# Interface mutations in a nanobody against a Bordetella carrier domain

The nanobody covers a surface of helices and loops where aromatic and aliphatic side chains lie among charged ones, mostly acidic. This surface belongs to a carrier domain-containing protein from Bordetella genomosp. 5. All structures and binding outcomes below come from computation, not from measurement.

Target sequence: MGAPYRGSSAEAVFFVMSDIPTSDAVRHRIAALLEAEFGISAAALLADTAFTEIDSKFDSLALLEVQFLLEAEYKIEFPTMQPGDVLPVNVSELAAIVLERMQAHG

Starting nanobody: QVQLVETGGGLVQAGGSLRLSCAASGSTFSRYSFGWFRQAPGKEREFVATISWSGIRKYYADSVKGRFTISRDNGKNMVYLQMHSLKPEDTAIYYCAAGNGFSLREIEDFDYWGQGTQVTVSS

Modelled complex:
Amino acid sequence: MGAPYRGSSAEAVFFVMSDIPTSDAVRHRIAALLEAEFGISAAALLADTAFTEIDSKFDSLALLEVQFLLEAEYKIEFPTMQPGDVLPVNVSELAAIVLERMQAHG
Amino acid sequence: QVQLVETGGGLVQAGGSLRLSCAASGSTFSRYSFGWFRQAPGKEREFVATISWSGIRKYYADSVKGRFTISRDNGKNMVYLQMHSLKPEDTAIYYCAAGNGFSLREIEDFDYWGQGTQVTVSS
Repeated sequence: MGAPYRGSSAEAVFFVMSDIPTSDAVRHRIAALLEAEFGISAAALLADTAFTEIDSKFDSLALLEVQFLLEAEYKIEFPTMQPGDVLPVNVSELAAIVLERMQAHG
Repeated sequence: QVQLVETGGGLVQAGGSLRLSCAASGSTFSRYSFGWFRQAPGKEREFVATISWSGIRKYYADSVKGRFTISRDNGKNMVYLQMHSLKPEDTAIYYCAAGNGFSLREIEDFDYWGQGTQVTVSS
């Protein structure tokens, strides 16, 4: 909230569970972070193109690095990866995990 | 703009060890991924080892896996290549590179390059 401000009745009922954004806000933030940090297309990310279709050399280490960025950004911990786990394949799946971890308080 | 200077090259006997160092100056070191590439006479420059900006991703060419270790020290703005069990086939000019290309295994992933340091492995 850049400008807490007065005036309309909509403002008067606005209670924010701070730090719980919408799915779309998380998707856009992930796309911006990945474009800024890795140089991959935000447009392709927002279209939910699979990470491996954006770059065929995307691997589990790259995903781990993405998770490291998101843990710092959202102050969360991703589930520990185990052999055979289904990995998030696009931005929407990654955003869903982020939101799940934020809602778990921790 | 980042400038890279390699040191630590030299002549070593097969089976020996050598540690290359790359000093980075200029822009913020922690923003960059780094790598070592090498070029033997008459051959194209080839990927050896890379390390991402976070240190989480490390990649090695098959020919050096298990023998070479890449590392970075953000406090000293240094990147290292520790080489063990050296072979005559490792003889080359070794180049330090910096960039943020996604795959970190191609020349195109790196925007800045040092002048190189010679490693010669005698049989």

Residues are numbered sequentially along each chain, without an antibody numbering scheme. Each design is built from and compared with the parent sequence, the best design so far.

## Design 1: S54→R and N100→L

In the S54→R, N100→L variant, the binder's predicted hold on the target is much weaker. In the parent, S54 of CDR2 hydrogen-bonds to target E65, while N100 of CDR3 only grazes target E37 and F38. The variant cannot be placed reliably on the target. Arginine may be too long to replace the serine bond, but the mutations are not tested separately.

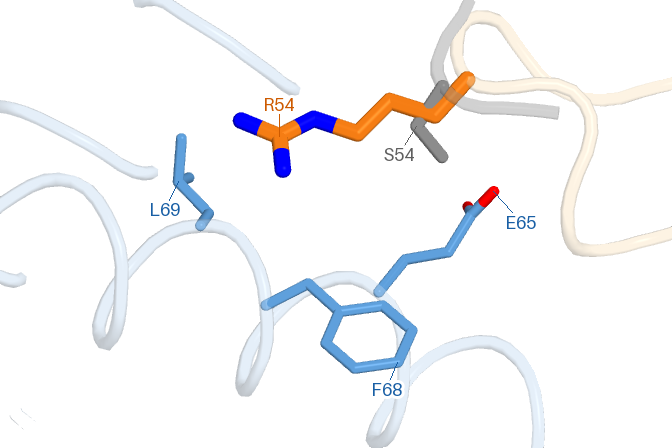
S54→R beside target E65, F68 and L69, with the old side chain gray, the new one orange and target residues blue. Throughout, dashed lines are the polar contacts of just the one model drawn; only those that persist from model to model count as bonds in the text.

## Design 2: R57→S

Introduced into the parent sequence, R57→S produces a large loss in predicted binding. R57 of CDR2 lies along target L61, A62 and E65 and forms a salt bridge with E65. Serine has neither the reach nor the charge for this, which probably explains why no dependable pose emerges.

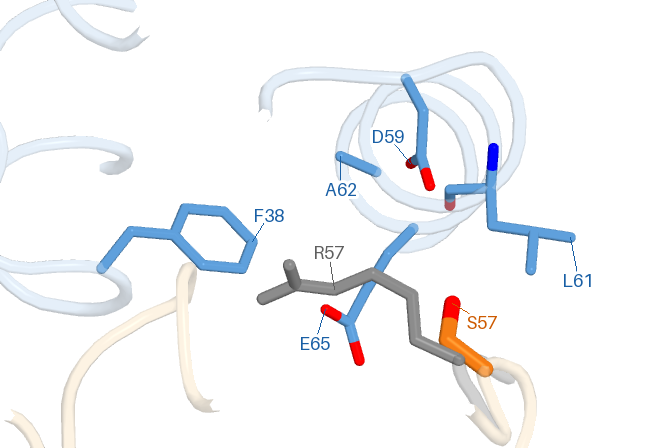
R57→S, overlaid on the parent's pose, with target F38, D59, L61, A62 and E65.

## Design 3: K58→V, Y59→H and F102→N

The K58→V, Y59→H, F102→N variant's modelled binding falls far below the parent's. In CDR2, K58 only brushes target L61, but Y59 hydrogen-bonds to target D59. F102 of CDR3 rests against target F38, I40, D55 and F58. The variant's pose is uncertain; a polar asparagine in this largely hydrophobic patch and the missing tyrosine hydroxyl are both plausible causes.

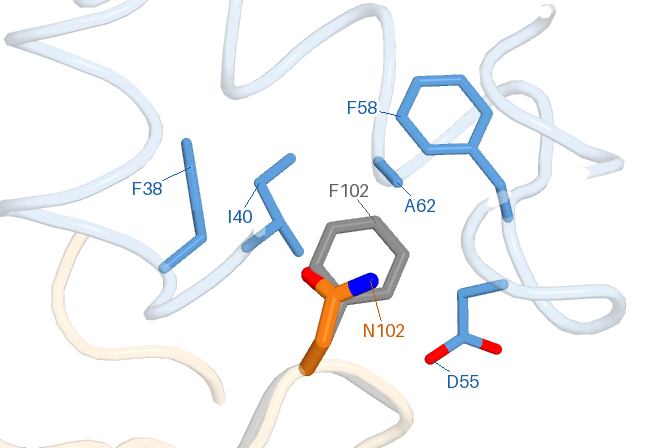
F102→N, overlaid on the parent's pose, with target F38, I40, D55, F58 and A62.

## Design 4: F102→W and R105→Q

With F102→W and R105→Q, the expected hold is much weaker, and no convincing complex forms. R105 of CDR3 hydrogen-bonds to the backbone of target K57 and forms a salt bridge with target D59. Neutral glutamine cannot keep that bridge, and tryptophan may crowd the F102 patch.

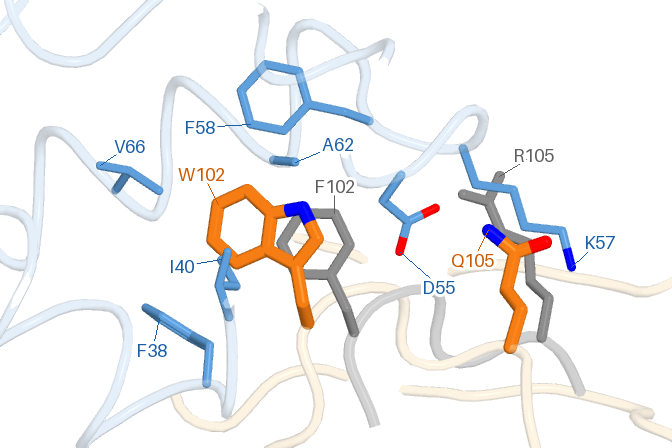
F102→W and R105→Q with target F38, I40, D55, K57, F58, A62 and V66.

## Design 5: S54→E

S54→E produces a large loss in computed binding and leaves the pose unresolved. It replaces a hydroxyl bonded to target E65 with a longer, negatively charged side chain. Repulsion may contribute, as may the loss of a short hydrogen-bond donor.

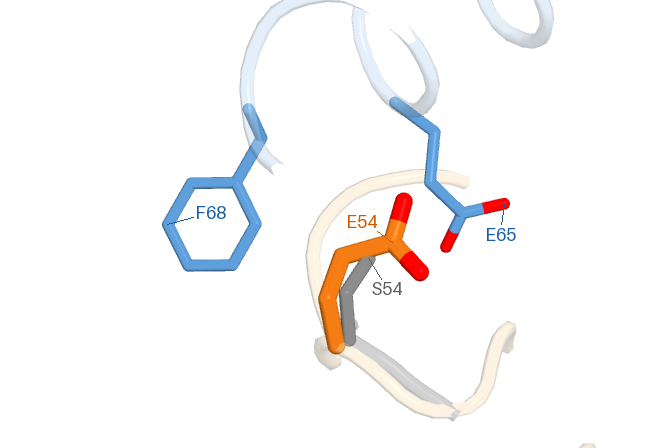
S54→E, overlaid on the parent's pose, with target E65 and F68.

## Design 6: S54→W, N100→G and R105→K

The S54→W, N100→G, R105→K variant is predicted to underperform the parent by a wide margin. It puts a bulky ring where serine meets target E65, removes the side chain near target E37 and alters the partner of target D59. Without a trustworthy pose, their effects cannot be separated.

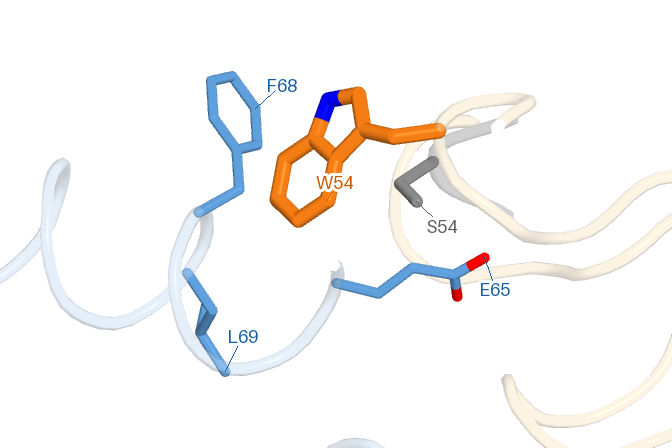
S54→W with target E65, F68 and L69.

## Design 7: R105→K

In the R105→K variant, the modelled hold is much weaker, with no well-defined pose. Lysine keeps the positive charge, so charge alone appears insufficient. Arginine's broad guanidinium group is probably better able to engage target D59 and the target K57 backbone at once.

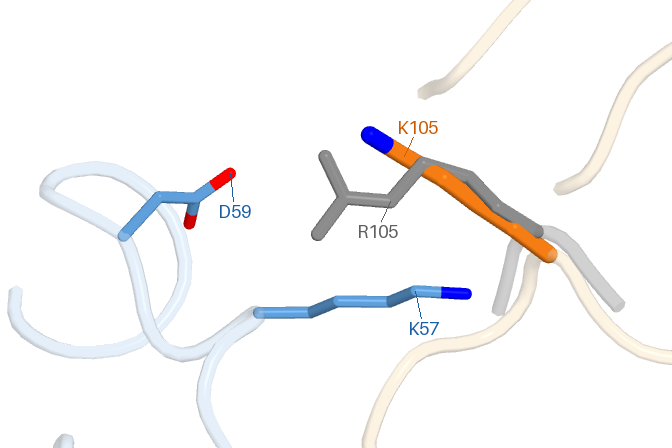
R105→K with target K57 and D59.

## Design 8: S54→N and F102→D

Together, S54→N and F102→D produce a large predicted loss, and the binder's placement becomes unreliable. Asparagine might still bond to target E65, though with different geometry. Aspartate brings a negative charge to the target's hydrophobic patch and its neighbor D55, a likely mismatch that is not tested alone.

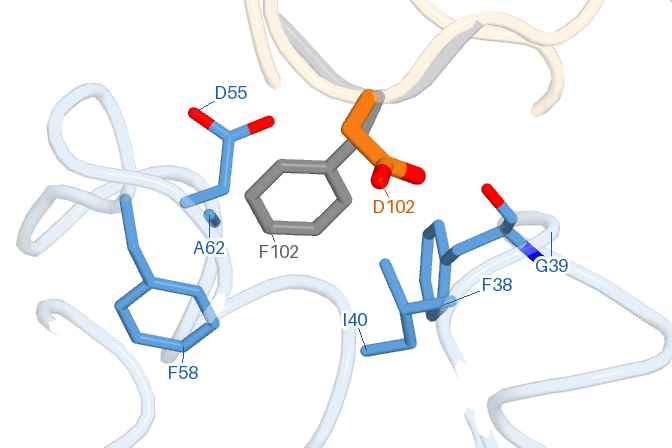
F102→D, overlaid on the parent's pose, with target F38, G39, I40, D55, F58 and A62.

## Design 9: I56→M and Y59→M

The I56→M, Y59→M variant's expected binding trails the parent's badly, and its pose is undetermined. I56 of CDR2 sits against helical target residues L64, E65 and F68. Methionine is also hydrophobic but is unbranched and more flexible, and at binder position 59 it cannot reproduce the hydroxyl bond to target D59.

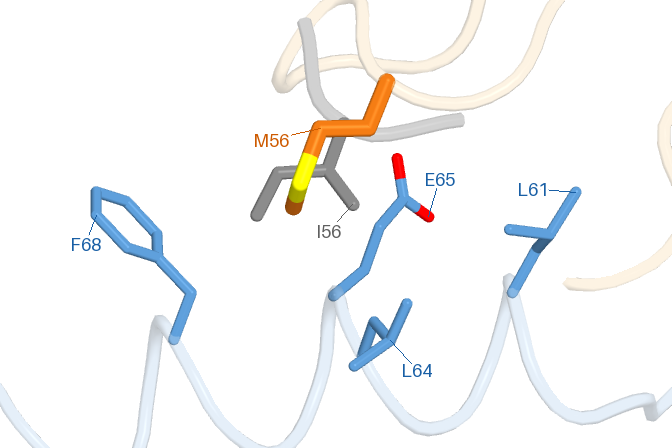
I56→M with target L61, L64, E65 and F68.

## Design 10: I56→L, N100→T and S103→R

With I56→L, N100→T and S103→R, the computed hold is much weaker. Leucine shifts the branch point facing the target helix, and threonine alters a marginal contact. S103 of CDR3 touches target K57, so arginine there could bring like charges together. No credible pose is available to distinguish these possibilities.

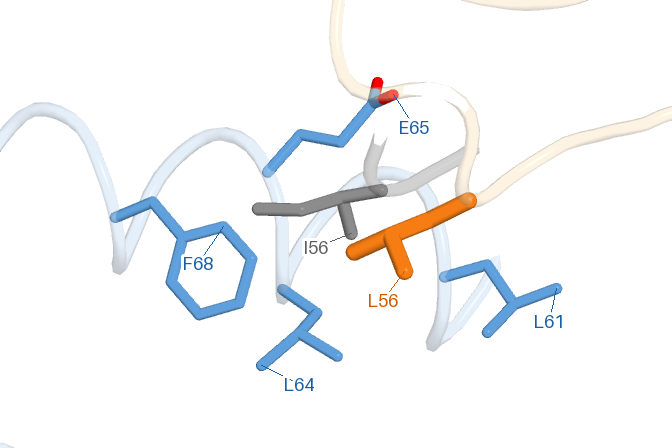
I56→L with target L61, L64, E65 and F68.

## Design 11: S54→A and I56→F

S54→A with I56→F produces a large loss in modelled binding, and the pose is not dependable. Alanine is small but lacks the hydroxyl that bonds to target E65, while phenylalanine may be too large against target L64 and F68. Either could be responsible.

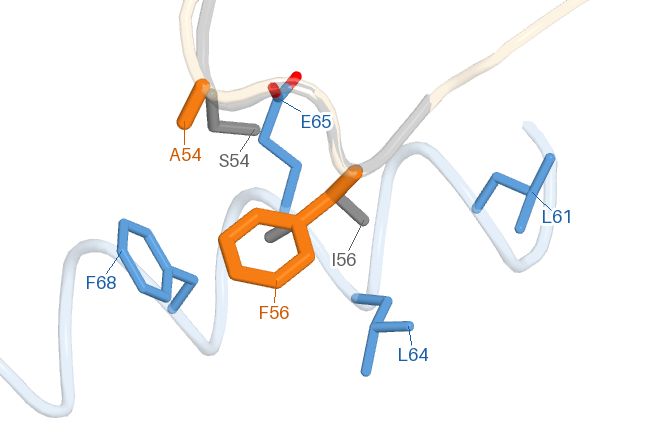
I56→F and S54→A, overlaid on the parent's pose, with target L61, L64, E65 and F68.

## Design 12: I56→V

The I56→V variant is predicted to bind far worse than the parent and cannot be positioned with confidence. Valine is only a methylene smaller than isoleucine. This suggests that the contact with target L64, E65 and F68 depends on precise shape as well as hydrophobicity.

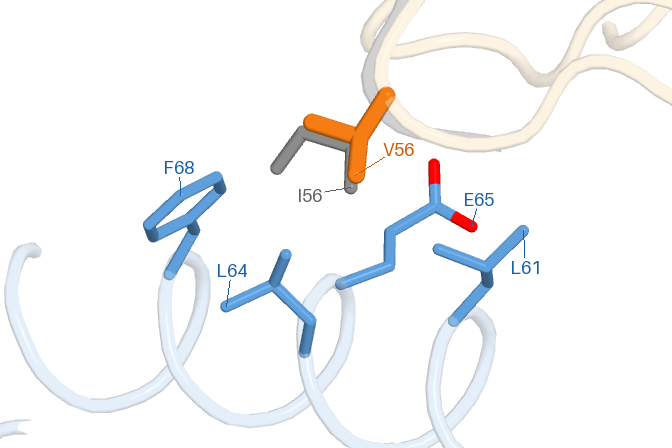
I56→V with target L61, L64, E65 and F68.

## Design 13: W53→F

In the W53→F variant, the predicted hold is stronger. This CDR2 ring contacts target F38, E65, F68 and L69 both before and after. Elsewhere, the binder's S54 backbone gains a hydrogen bond to target E65, and F102 reaches target A62. The smaller ring may let the loop settle more closely. This design becomes the parent sequence.

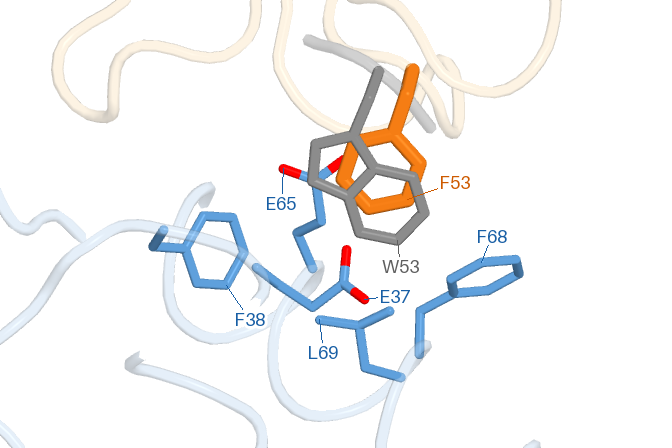
W53→F with target E37, F38, E65, F68 and L69.

## Design 14: R31→K and N100→R

Introduced into the parent, R31→K and N100→R produce a gain in computed binding. R31 of CDR1 has no persistent contact, and K31 only skims target E37. Whereas N100 hardly reaches E37, R100 lies against target E37, F38 and G39 and hydrogen-bonds to the backbone of target A36.

Binder G101 gains a main-chain bond with target F38, the S103 backbone bonds to target D55, and F102 trades target A62 for F51. A long cation suits this acidic helix end, so R100 is the likelier contributor, although it is not isolated. Both mutations carry forward.

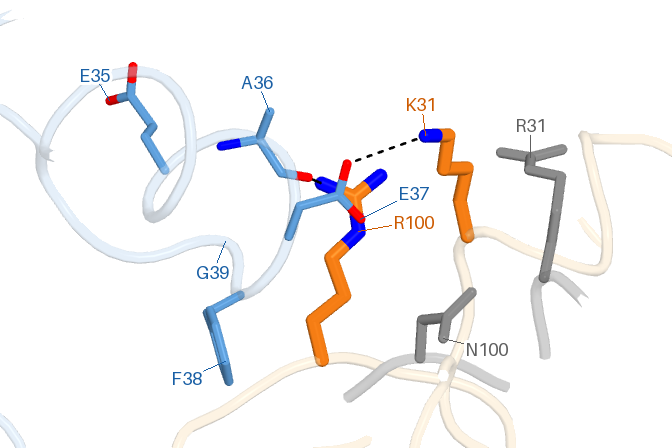
N100→R and R31→K with target E35, A36, E37, F38 and G39.

## Design 15: F34→M, F102→L and L104→S

The F34→M, F102→L, L104→S variant's modelled binding underperforms the parent's. Binder positions 34 (CDR1) and 104 (CDR3) make no lasting target contact before or after. L102 keeps target F38, D55 and F58 and adds a main-chain bond to F38, but gives up target I40, F51 and I54.

Binder S103 gains a hydrogen bond to target K57, while R57, Y59 and R100 lose packing against target E65, D59 and F38, respectively. These losses may reflect shifted loops, but no single mutation can be blamed. The parent is retained.

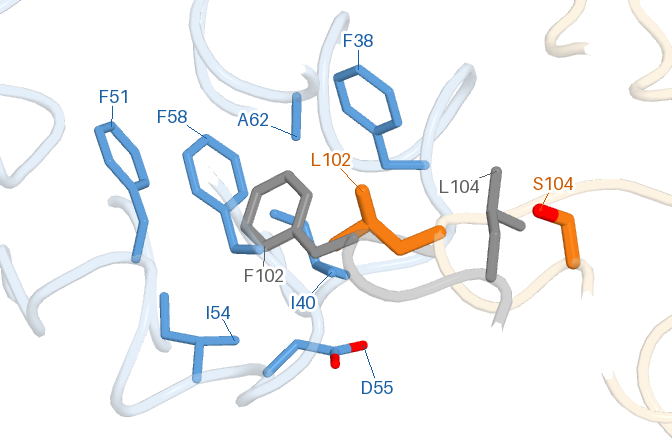
F102→L and L104→S with target F38, I40, F51, I54, D55, F58 and A62.

## Design 16: S33→D, F102→L and F110→Y

With S33→D, F102→L and F110→Y, the expected hold is stronger. Binder positions 33 (CDR1) and 110 (CDR3) stay out of regular contact with the target. L102 again loses target I40, F51 and I54 and bonds to the F38 backbone, now also touching target K57.

Binder F53 shifts from target F38 toward F68, R57 gains contact with target F38, and G101 makes a main-chain bond with target E37. The S54 backbone bond and R100's packing against target F38 are lost. Because L102 also appears in design 15, the accompanying mutations seem to decide the outcome, in a way the contacts do not explain. All three are kept.

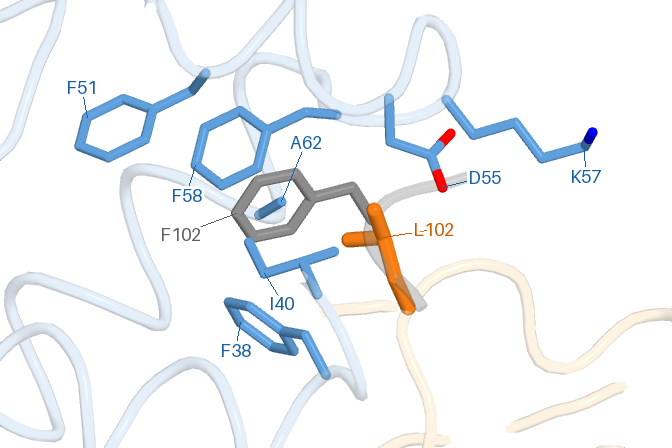
F102→L with target F38, I40, F51, D55, K57, F58 and A62.

## The final design and the target's preferences

Design 16 is the best overall, combining R31→K, S33→D, W53→F, N100→R, F102→L and F110→Y. Its predicted binding is far better than the starting nanobody's, with moderate confidence in the modelled interface.

Final sequence: QVQLVETGGGLVQAGGSLRLSCAASGSTFSKYDFGWFRQAPGKEREFVATISFSGIRKYYADSVKGRFTISRDNGKNMVYLQMHSLKPEDTAIYYCAAGRGLSLREIEDYDYWGQGTQVTVSS

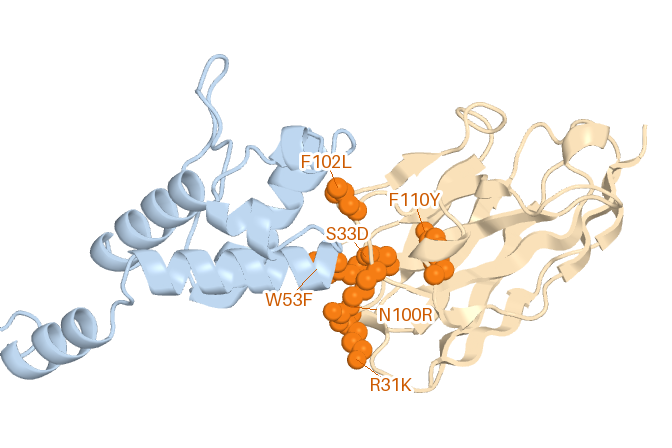
The final complex, with the target pale blue, the binder pale orange and side chains that differ from the start as orange spheres.

Around target E65, the predictions favor short hydroxyl donors at binder positions 52 and 54 and a salt-bridging arginine at 57. The neighboring helix face of L64, F68 and L69 suits isoleucine at binder position 56 and phenylalanine over tryptophan at 53. Binder Y59 supplies a hydrogen bond to target D59.

In CDR3, the best model has R100 forming a salt bridge with target E37, the backbones of G101 and L102 bonding to target E37 and F38, and a small serine at 103 beside target K57. Binder position 102 appears to need phenylalanine or leucine against target F38 and F58. Arginine is favored over lysine at 105 in the starting design, although it is not among the final model's main contacts.

The predictions argue against replacing binder S54, shortening R57 or reshaping I56, even conservatively. Less directly, because these mutations come only in combinations, they also disfavor replacing Y59 or placing a polar residue or tryptophan at binder position 102.